# Minibinder variants against a Deinococcus acyltransferase

The target is 1-acyl-sn-glycerol-3-phosphate acyltransferase from Deinococcus.

Target sequence: MHPLLSRLARLGLRLAGWTTEGERPDAQKYVLIAAPHTSDADFFTMVGGAWALGIAPKFMVKSSLFKGPVGLLMRALGGIPIAREARSDVVGQSCAEFARQAQLVVALLPKGTRRFTPHWKSGFYVLARRADVPVVLLSADYTRRVVRISGELTLTGEVEADMDVIRAFFAGVQGKRPEQNDVVRLASEVGE

Starting binder sequence: MEEDDLDEFFKELSKYVNKDDAKVIIKVMKLIIKSAKGSEDKEETILSAVFVVYAYLKVFILQ

Nothing here rests on binding measurements: every structure and outcome is a computed prediction.

## Glutamate 2 to glutamine, isoleucine 46 to phenylalanine, phenylalanine 51 to leucine

The starting design is the first running best. Its Glu2, in helix 1, touches target Leu15. In helix 3, Ile46 meets target Leu15 and Ala16, and Phe51 sits among target Phe43, Phe44, Val47, Gly48, Trp51 and Leu77.

Under these replacements, the interface is predicted to become far weaker. No reliable bound structure emerges, so the contacts cannot show which replacement is responsible.

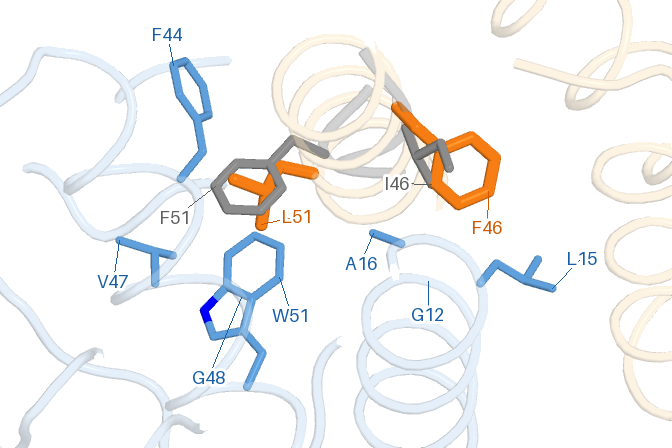
Binder phenylalanine 51 to leucine and isoleucine 46 to phenylalanine near target Leu15, Ala16, Phe44 and Trp51, with old side chains gray, new ones orange and target residues blue. Dashes in these pictures mark polar contacts in a single prediction; a bond that most other predictions lack is treated as absent in the text.

## Leucine 57 to valine

Binder Leu57, in helix 3, rests against target Leu4 and Leu5.

Valine compares unfavorably with the running best, giving weaker predicted binding. It touches the same leucines, so the contacts alone do not explain this. The shorter side chain may fit less snugly, and valine is also less suited to helices.

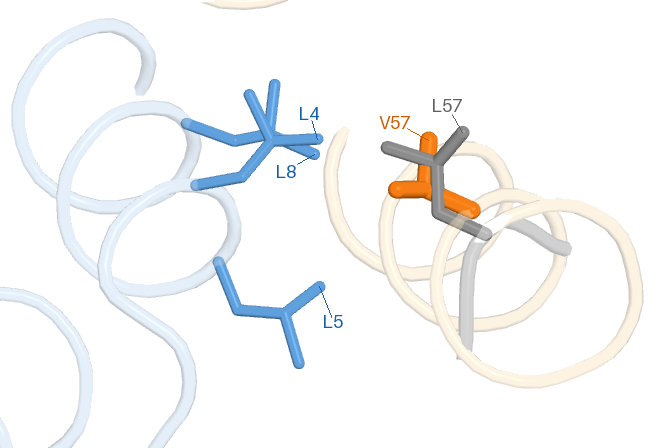
Binder leucine 57 to valine beside target Leu4, Leu5 and Leu8.

## Phenylalanine 9 to serine, leucine 47 to tyrosine, valine 59 to tryptophan

Binder Phe9, in helix 1, covers target Leu4, Leu8 and Leu11. In helix 3, Leu47 meets target Gly12, Leu13, Phe44 and Thr45, while Val59 touches target Leu72.

Predicted binding worsens sharply, and the binder cannot be placed with confidence. Losing the Phe9 ring and crowding by the new aromatics are both possible causes.

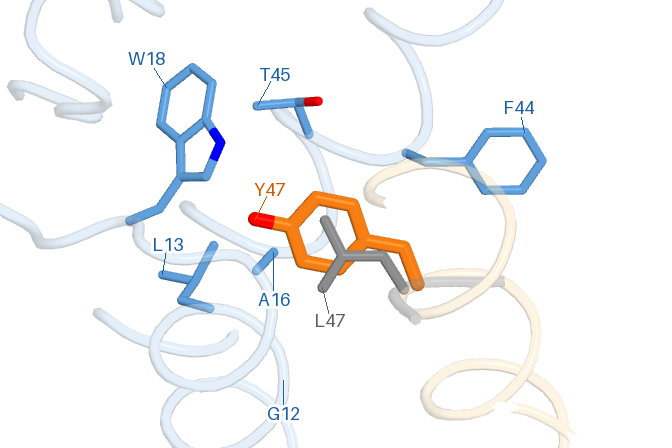
Binder leucine 47 to tyrosine near target Gly12, Leu13, Phe44 and Thr45.

## Phenylalanine 51 to tryptophan

Binder Phe51 occupies the hydrophobic patch around target Phe43, Phe44, Val47, Gly48, Trp51 and Leu77.

With tryptophan, the modelled interface is about as strong as before, and phenylalanine stays. The larger ring keeps target Phe44, Gly48 and Trp51, reaches Ala9 and Gly12, and hydrogen-bonds to the Phe44 backbone. These gains may be offset by its leaving target Phe43, Val47 and Leu77.

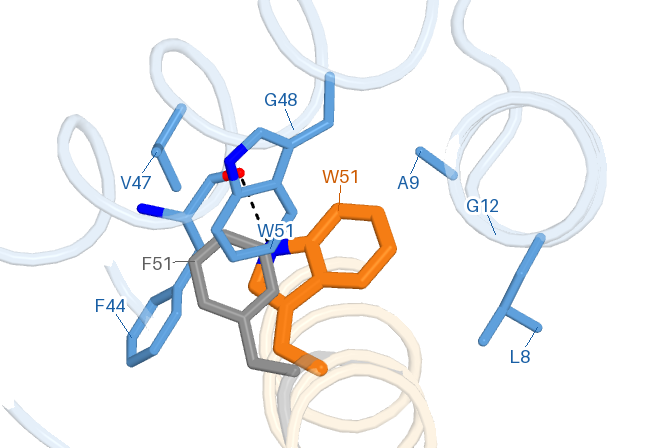
Binder phenylalanine 51 to tryptophan among target Ala9, Gly12, Phe44, Gly48 and Trp51.

## Phenylalanine 51 to leucine

The binder ring that lies against target Phe44, Trp51 and their neighbors is now exchanged for leucine alone.

Against the running best, this variant is predicted to be weaker. Leucine still touches target Phe43, Phe44, Trp51 and Leu77 but loses Val47 and Gly48. Since tryptophan is tolerated, the site appears to favor a broad aromatic surface.

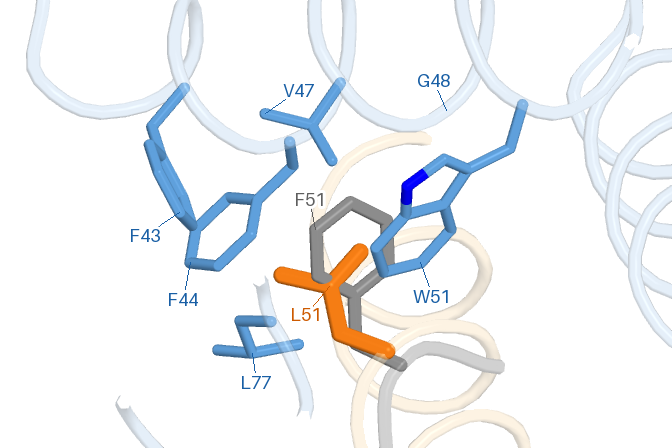
Binder phenylalanine 51 to leucine among target Phe43, Phe44, Val47, Gly48, Trp51 and Leu77.

## Leucine 47 to threonine

Binder Leu47 bridges two target helices, touching Gly12 and Leu13 on one and Phe44 and Thr45 on the other.

Computed binding worsens. Threonine only grazes target Phe44 and is probably too short and polar to fill the gap. The salt bridge from binder Asp41 to target Lys176 also disappears.

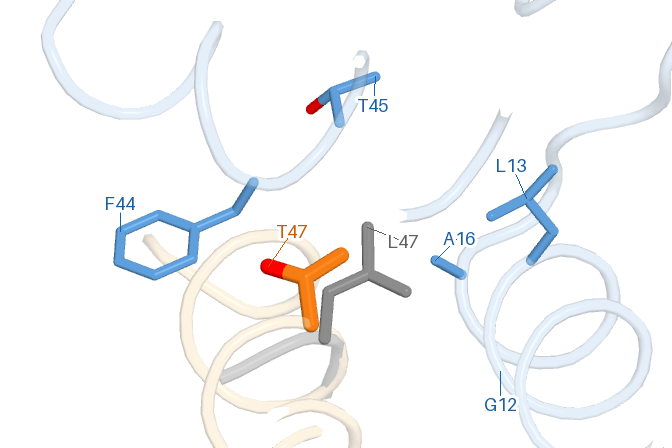
Binder leucine 47 to threonine near target Gly12, Leu13, Phe44 and Thr45.

## Leucine 47 to tryptophan

The same binder leucine, between target Gly12, Leu13, Phe44 and Thr45, gives way to a large aromatic.

The predicted interface becomes neither clearly stronger nor weaker, so leucine remains. Tryptophan keeps target Gly12, Leu13 and Phe44 and trades Thr45 for Gly48. The target's glycines, lacking side chains, plausibly leave room for it. Salt bridges to target Arg7 and Lys176 are lost without an evident net cost.

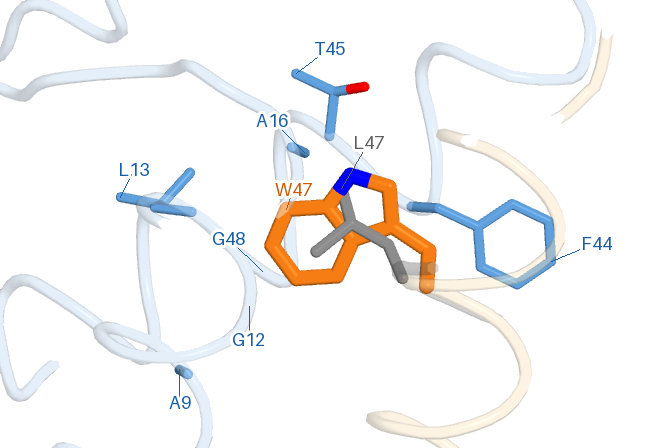
Binder leucine 47 to tryptophan near target Gly12, Leu13, Phe44 and Gly48.

## Glutamate 8 to alanine, phenylalanine 51 to leucine, leucine 57 to arginine

Binder Glu8, in helix 1, only brushes target Arg7. Binder Phe51 fills the patch around target Phe44 and Trp51, and binder Leu57 lies on target Leu4 and Leu5.

Relative to the running best, predicted binding is far weaker, with no dependable bound arrangement. Leucine at 51 costs less on its own, so the other replacements probably contribute, perhaps through arginine's charge against the target's leucines.

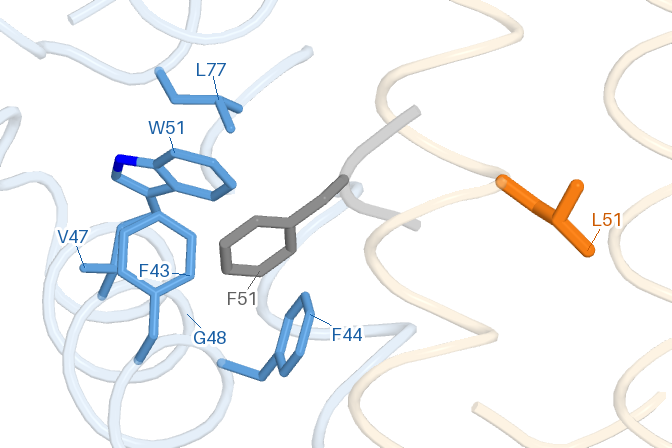
Binder phenylalanine 51 to leucine near target Phe44 and Trp51, with the variant laid onto the earlier design's pose.

## Glutamate 2 to methionine, leucine 47 to glutamate, serine 48 to glutamine

Binder Glu2 touches target Leu15. Binder Leu47 spans target Gly12, Leu13, Phe44 and Thr45, and the adjacent Ser48 also meets target Phe44.

The consequence is poorer predicted binding. Met2 and Gln48 keep their predecessors' partners. Glu47 hydrogen-bonds to target Thr45 but gives up Gly12, Leu13 and Phe44. That lost hydrophobic packing is a likely cause, though the replacements are not separated.

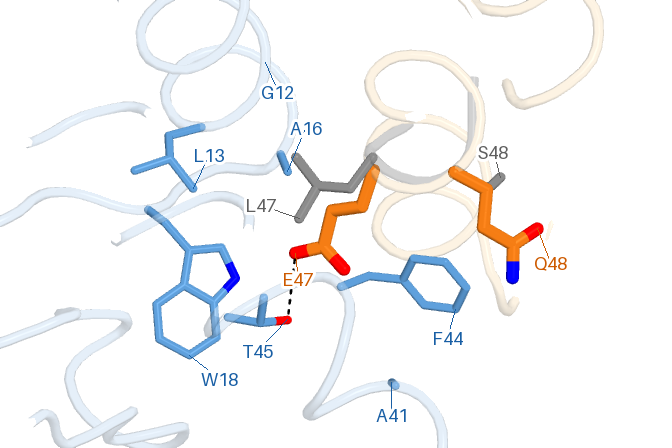
Binder leucine 47 to glutamate and serine 48 to glutamine near target Gly12, Leu13, Phe44 and Thr45.

## Isoleucine 33 to tryptophan, glutamate 43 to glycine, alanine 55 to valine

Binder Ile33, in helix 2, touches target Leu15. In helix 3, Glu43 lies against target Trp18 and Thr45 and forms a salt bridge with target Arg145, while Ala55 skims target Leu73, Ala76 and Leu77.

Under this combination, the interface is expected to become much weaker. Trp33 retains target Leu15 and Val55 settles against target Leu73 and Leu77, but Gly43 makes only faint contact with target Ala16. Uncovering target Trp18 may be costly, although any of the replacements could contribute.

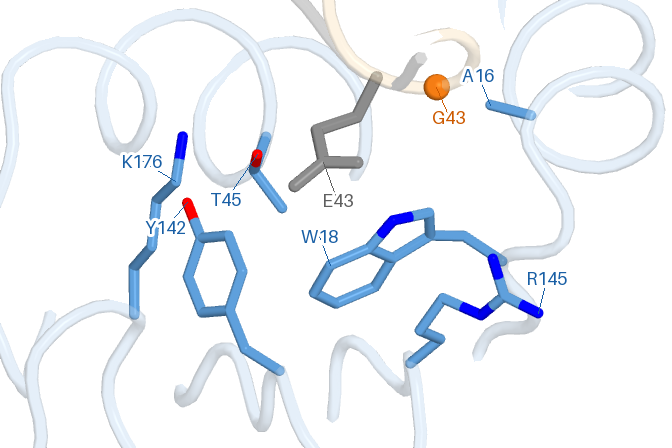
Binder glutamate 43 to glycine near target Ala16, Trp18, Thr45 and Arg145.

## Phenylalanine 9 to isoleucine

Binder Phe9 lies across Leu4, Leu8 and Leu11, on one face of the target's first helix.

Isoleucine is predicted to be far weaker than the running best. It reaches only target Leu11. Hydrophobicity alone is apparently insufficient, and the ring's length and breadth seem necessary to cover this row of leucines.

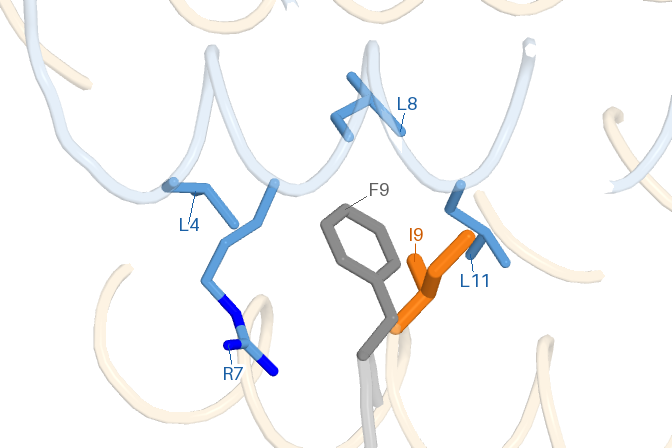
Binder phenylalanine 9 to isoleucine beside target Leu4, Arg7, Leu8 and Leu11.

## Glutamate 43 to methionine, alanine 55 to valine, leucine 62 to tyrosine

Binder Glu43 contacts target Trp18, Thr45 and Arg145, and binder Ala55 lightly touches target Leu73, Ala76 and Leu77. At the end of helix 3, Leu62 meets target His2, Leu4 and Leu5.

Modelled binding worsens. Met43 loses the salt bridge but lies on target Ala16, Trp18 and Thr45. Val55 packs more firmly on alanine's partners, and Tyr62 loses target Leu5. These mixed changes single out no cause.

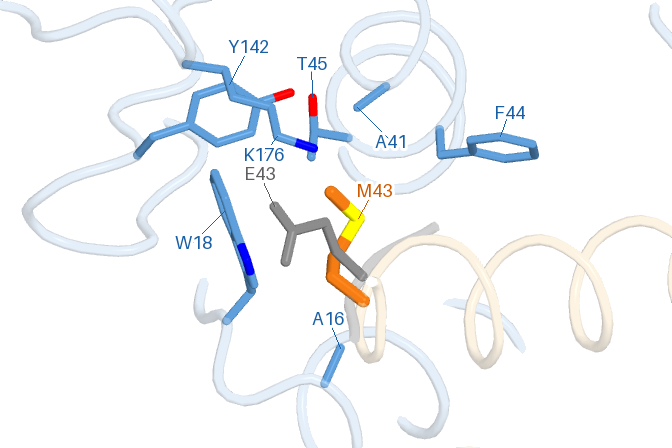
Binder glutamate 43 to methionine near target Ala16, Trp18 and Thr45.

## Tyrosine 16 to arginine, alanine 55 to leucine, leucine 57 to glutamate

Binder Tyr16, in helix 1, rests on target His2 and Leu4. Binder Ala55 sits just within reach of target Leu73, Ala76 and Leu77, and binder Leu57 meets target Leu4 and Leu5.

Here the predicted interface becomes far weaker, and no trustworthy complex is obtained. Charges flanking target Leu4 could be to blame, as could extra bulk at position 55.

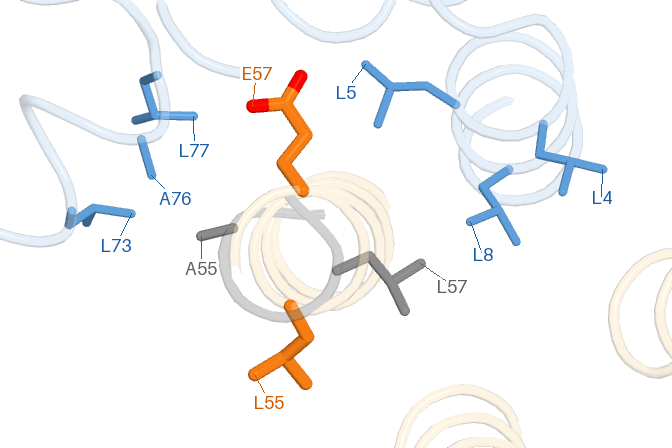
Binder leucine 57 to glutamate and alanine 55 to leucine near target Leu4, Leu5, Leu73 and Leu77.

## Lysine 42 to glutamine, glutamate 43 to isoleucine, serine 48 to glycine

In the binder's third helix, Lys42 touches target Ala16 and Ser48 touches target Phe44. Glu43 meets target Trp18 and Thr45 and pairs with target Arg145.

Compared with the running best, this variant is predicted to be stronger, and all three replacements are carried forward. Gln42 keeps target Ala16, Ile43 lies on target Ala16 and Trp18, and Gly48 barely reaches target Phe44. Elsewhere, binder Leu6 gains target Leu15 and binder Met29 gains target Leu8, while a few other contacts lapse.

The Arg145 salt bridge is evidently dispensable in this combination. Isoleucine may suit the nonpolar surface, or glycine may let the helix settle differently. Neither can take sole credit, and hydrophobic methionine at 43 was part of a weaker variant.

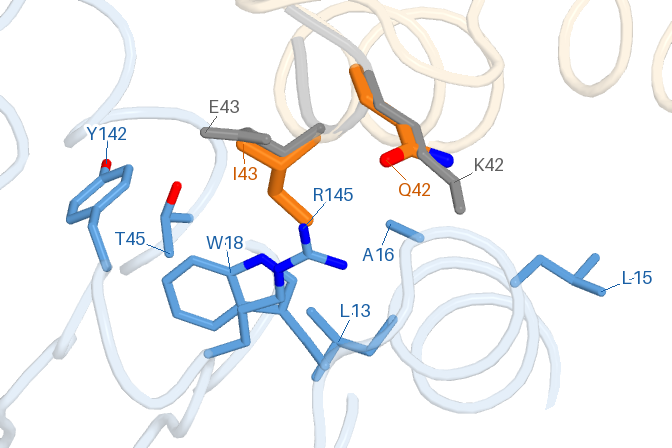
Binder glutamate 43 to isoleucine and lysine 42 to glutamine near target Ala16, Trp18, Thr45 and Arg145.

## Glutamate 2 to aspartate, phenylalanine 9 to methionine, glutamate 12 to serine

In helix 1 of the new running best, Glu2 touches target Leu15, and Phe9 covers target Leu4, Arg7, Leu8 and Leu11. Binder Glu12 meets target Leu4 and forms a salt bridge with target Arg7.

Predicted binding declines. Asp2 keeps its partner, but Met9 and Ser12 both lose target Leu4, and serine offers target Arg7 only a hydrogen bond. Poorer coverage of Leu4 would fit the result with isoleucine at 9, though the lost charge pair may also matter.

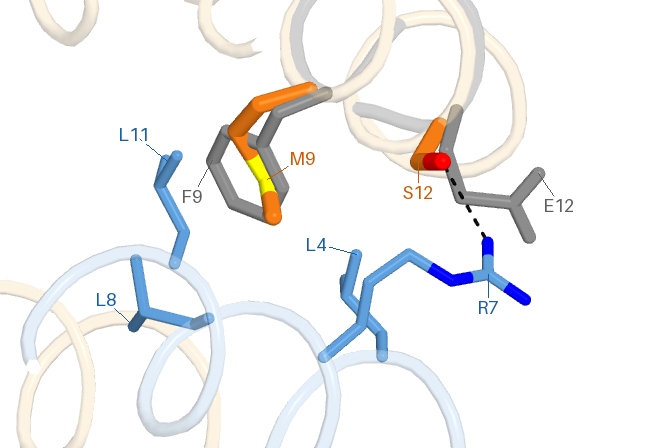
Binder phenylalanine 9 to methionine and glutamate 12 to serine beside target Leu4, Arg7, Leu8 and Leu11.

## Methionine 1 to serine

Binder Met1 precedes helix 1 and has no lasting contact with the target.

With serine, the interface is predicted to become stronger, and this variant becomes the running best. Serine makes no stable target contact either, so the contacts leave the gain unexplained. It might cap the start of the helix.

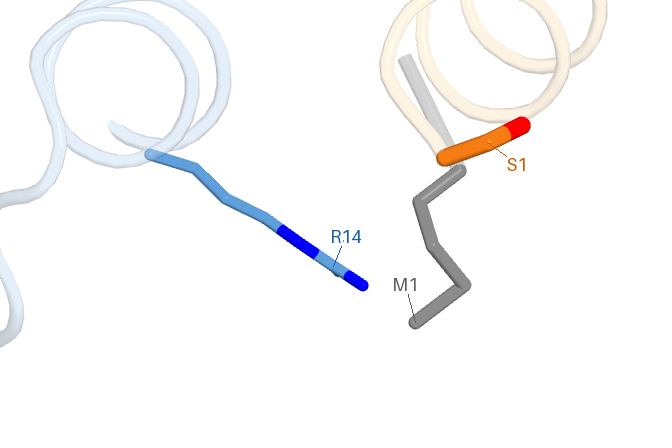
Binder methionine 1 to serine, with target Arg14 drawn.

## Valine 17 to isoleucine

Binder Val17 lies in the loop after helix 1, without a persistent target contact.

Isoleucine is roughly equivalent to the running best in predicted binding, so valine is kept. It too stays clear of the target, which probably explains why this conservative replacement matters little.

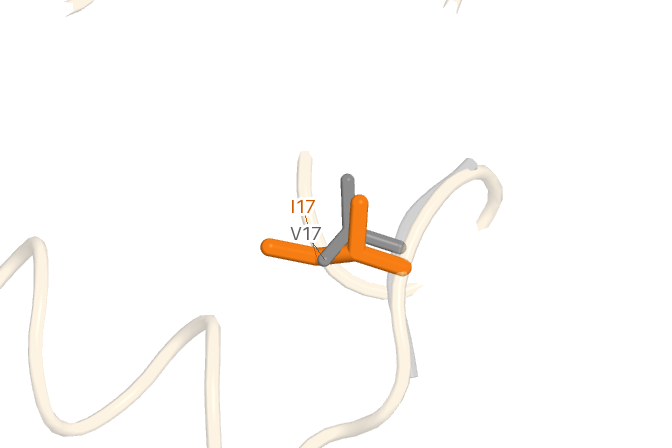
Binder valine 17 to isoleucine, with no target residue close enough to draw.

## The final design and what the target favors

The overall best design combines methionine 1 to serine, lysine 42 to glutamine, glutamate 43 to isoleucine and serine 48 to glycine. Its interface is confidently modelled, and its predicted binding is far better than the starting design's.

Final binder sequence: SEEDDLDEFFKELSKYVNKDDAKVIIKVMKLIIKSAKGSEDQIETILGAVFVVYAYLKVFILQ

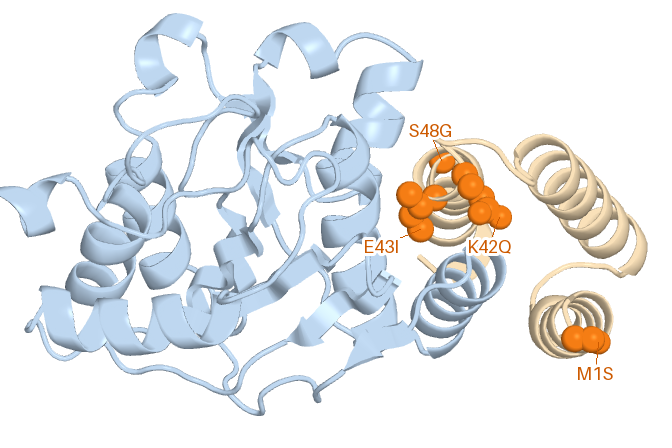
The final complex, with the target pale blue, the binder pale orange and side chains that differ from the start as orange spheres.

The predictions favor broad hydrophobic coverage of the target's first helix and the patch around its Phe44 and Trp51. On the binder, they favor phenylalanine at 9, across target Leu4, Leu8 and Leu11, and an aromatic at 51. Position 47 suits leucine or tryptophan, and position 57 prefers leucine to valine. Binder Tyr16, Tyr54 and Leu62 cover the target's N-terminal residues, but none is tested alone.

Binder Gln42, Ile43 and Gly48 are favored as a set, and Ser1 for reasons the contacts do not reveal. Salt bridges to target Arg14 and Lys176 border the final interface, while the one to Arg145 is not required.

The predictions argue against smaller side chains at binder positions 9, 47, 51 and 57. They also discourage polar or charged residues on the hydrophobic face, although most of that evidence comes from combined replacements.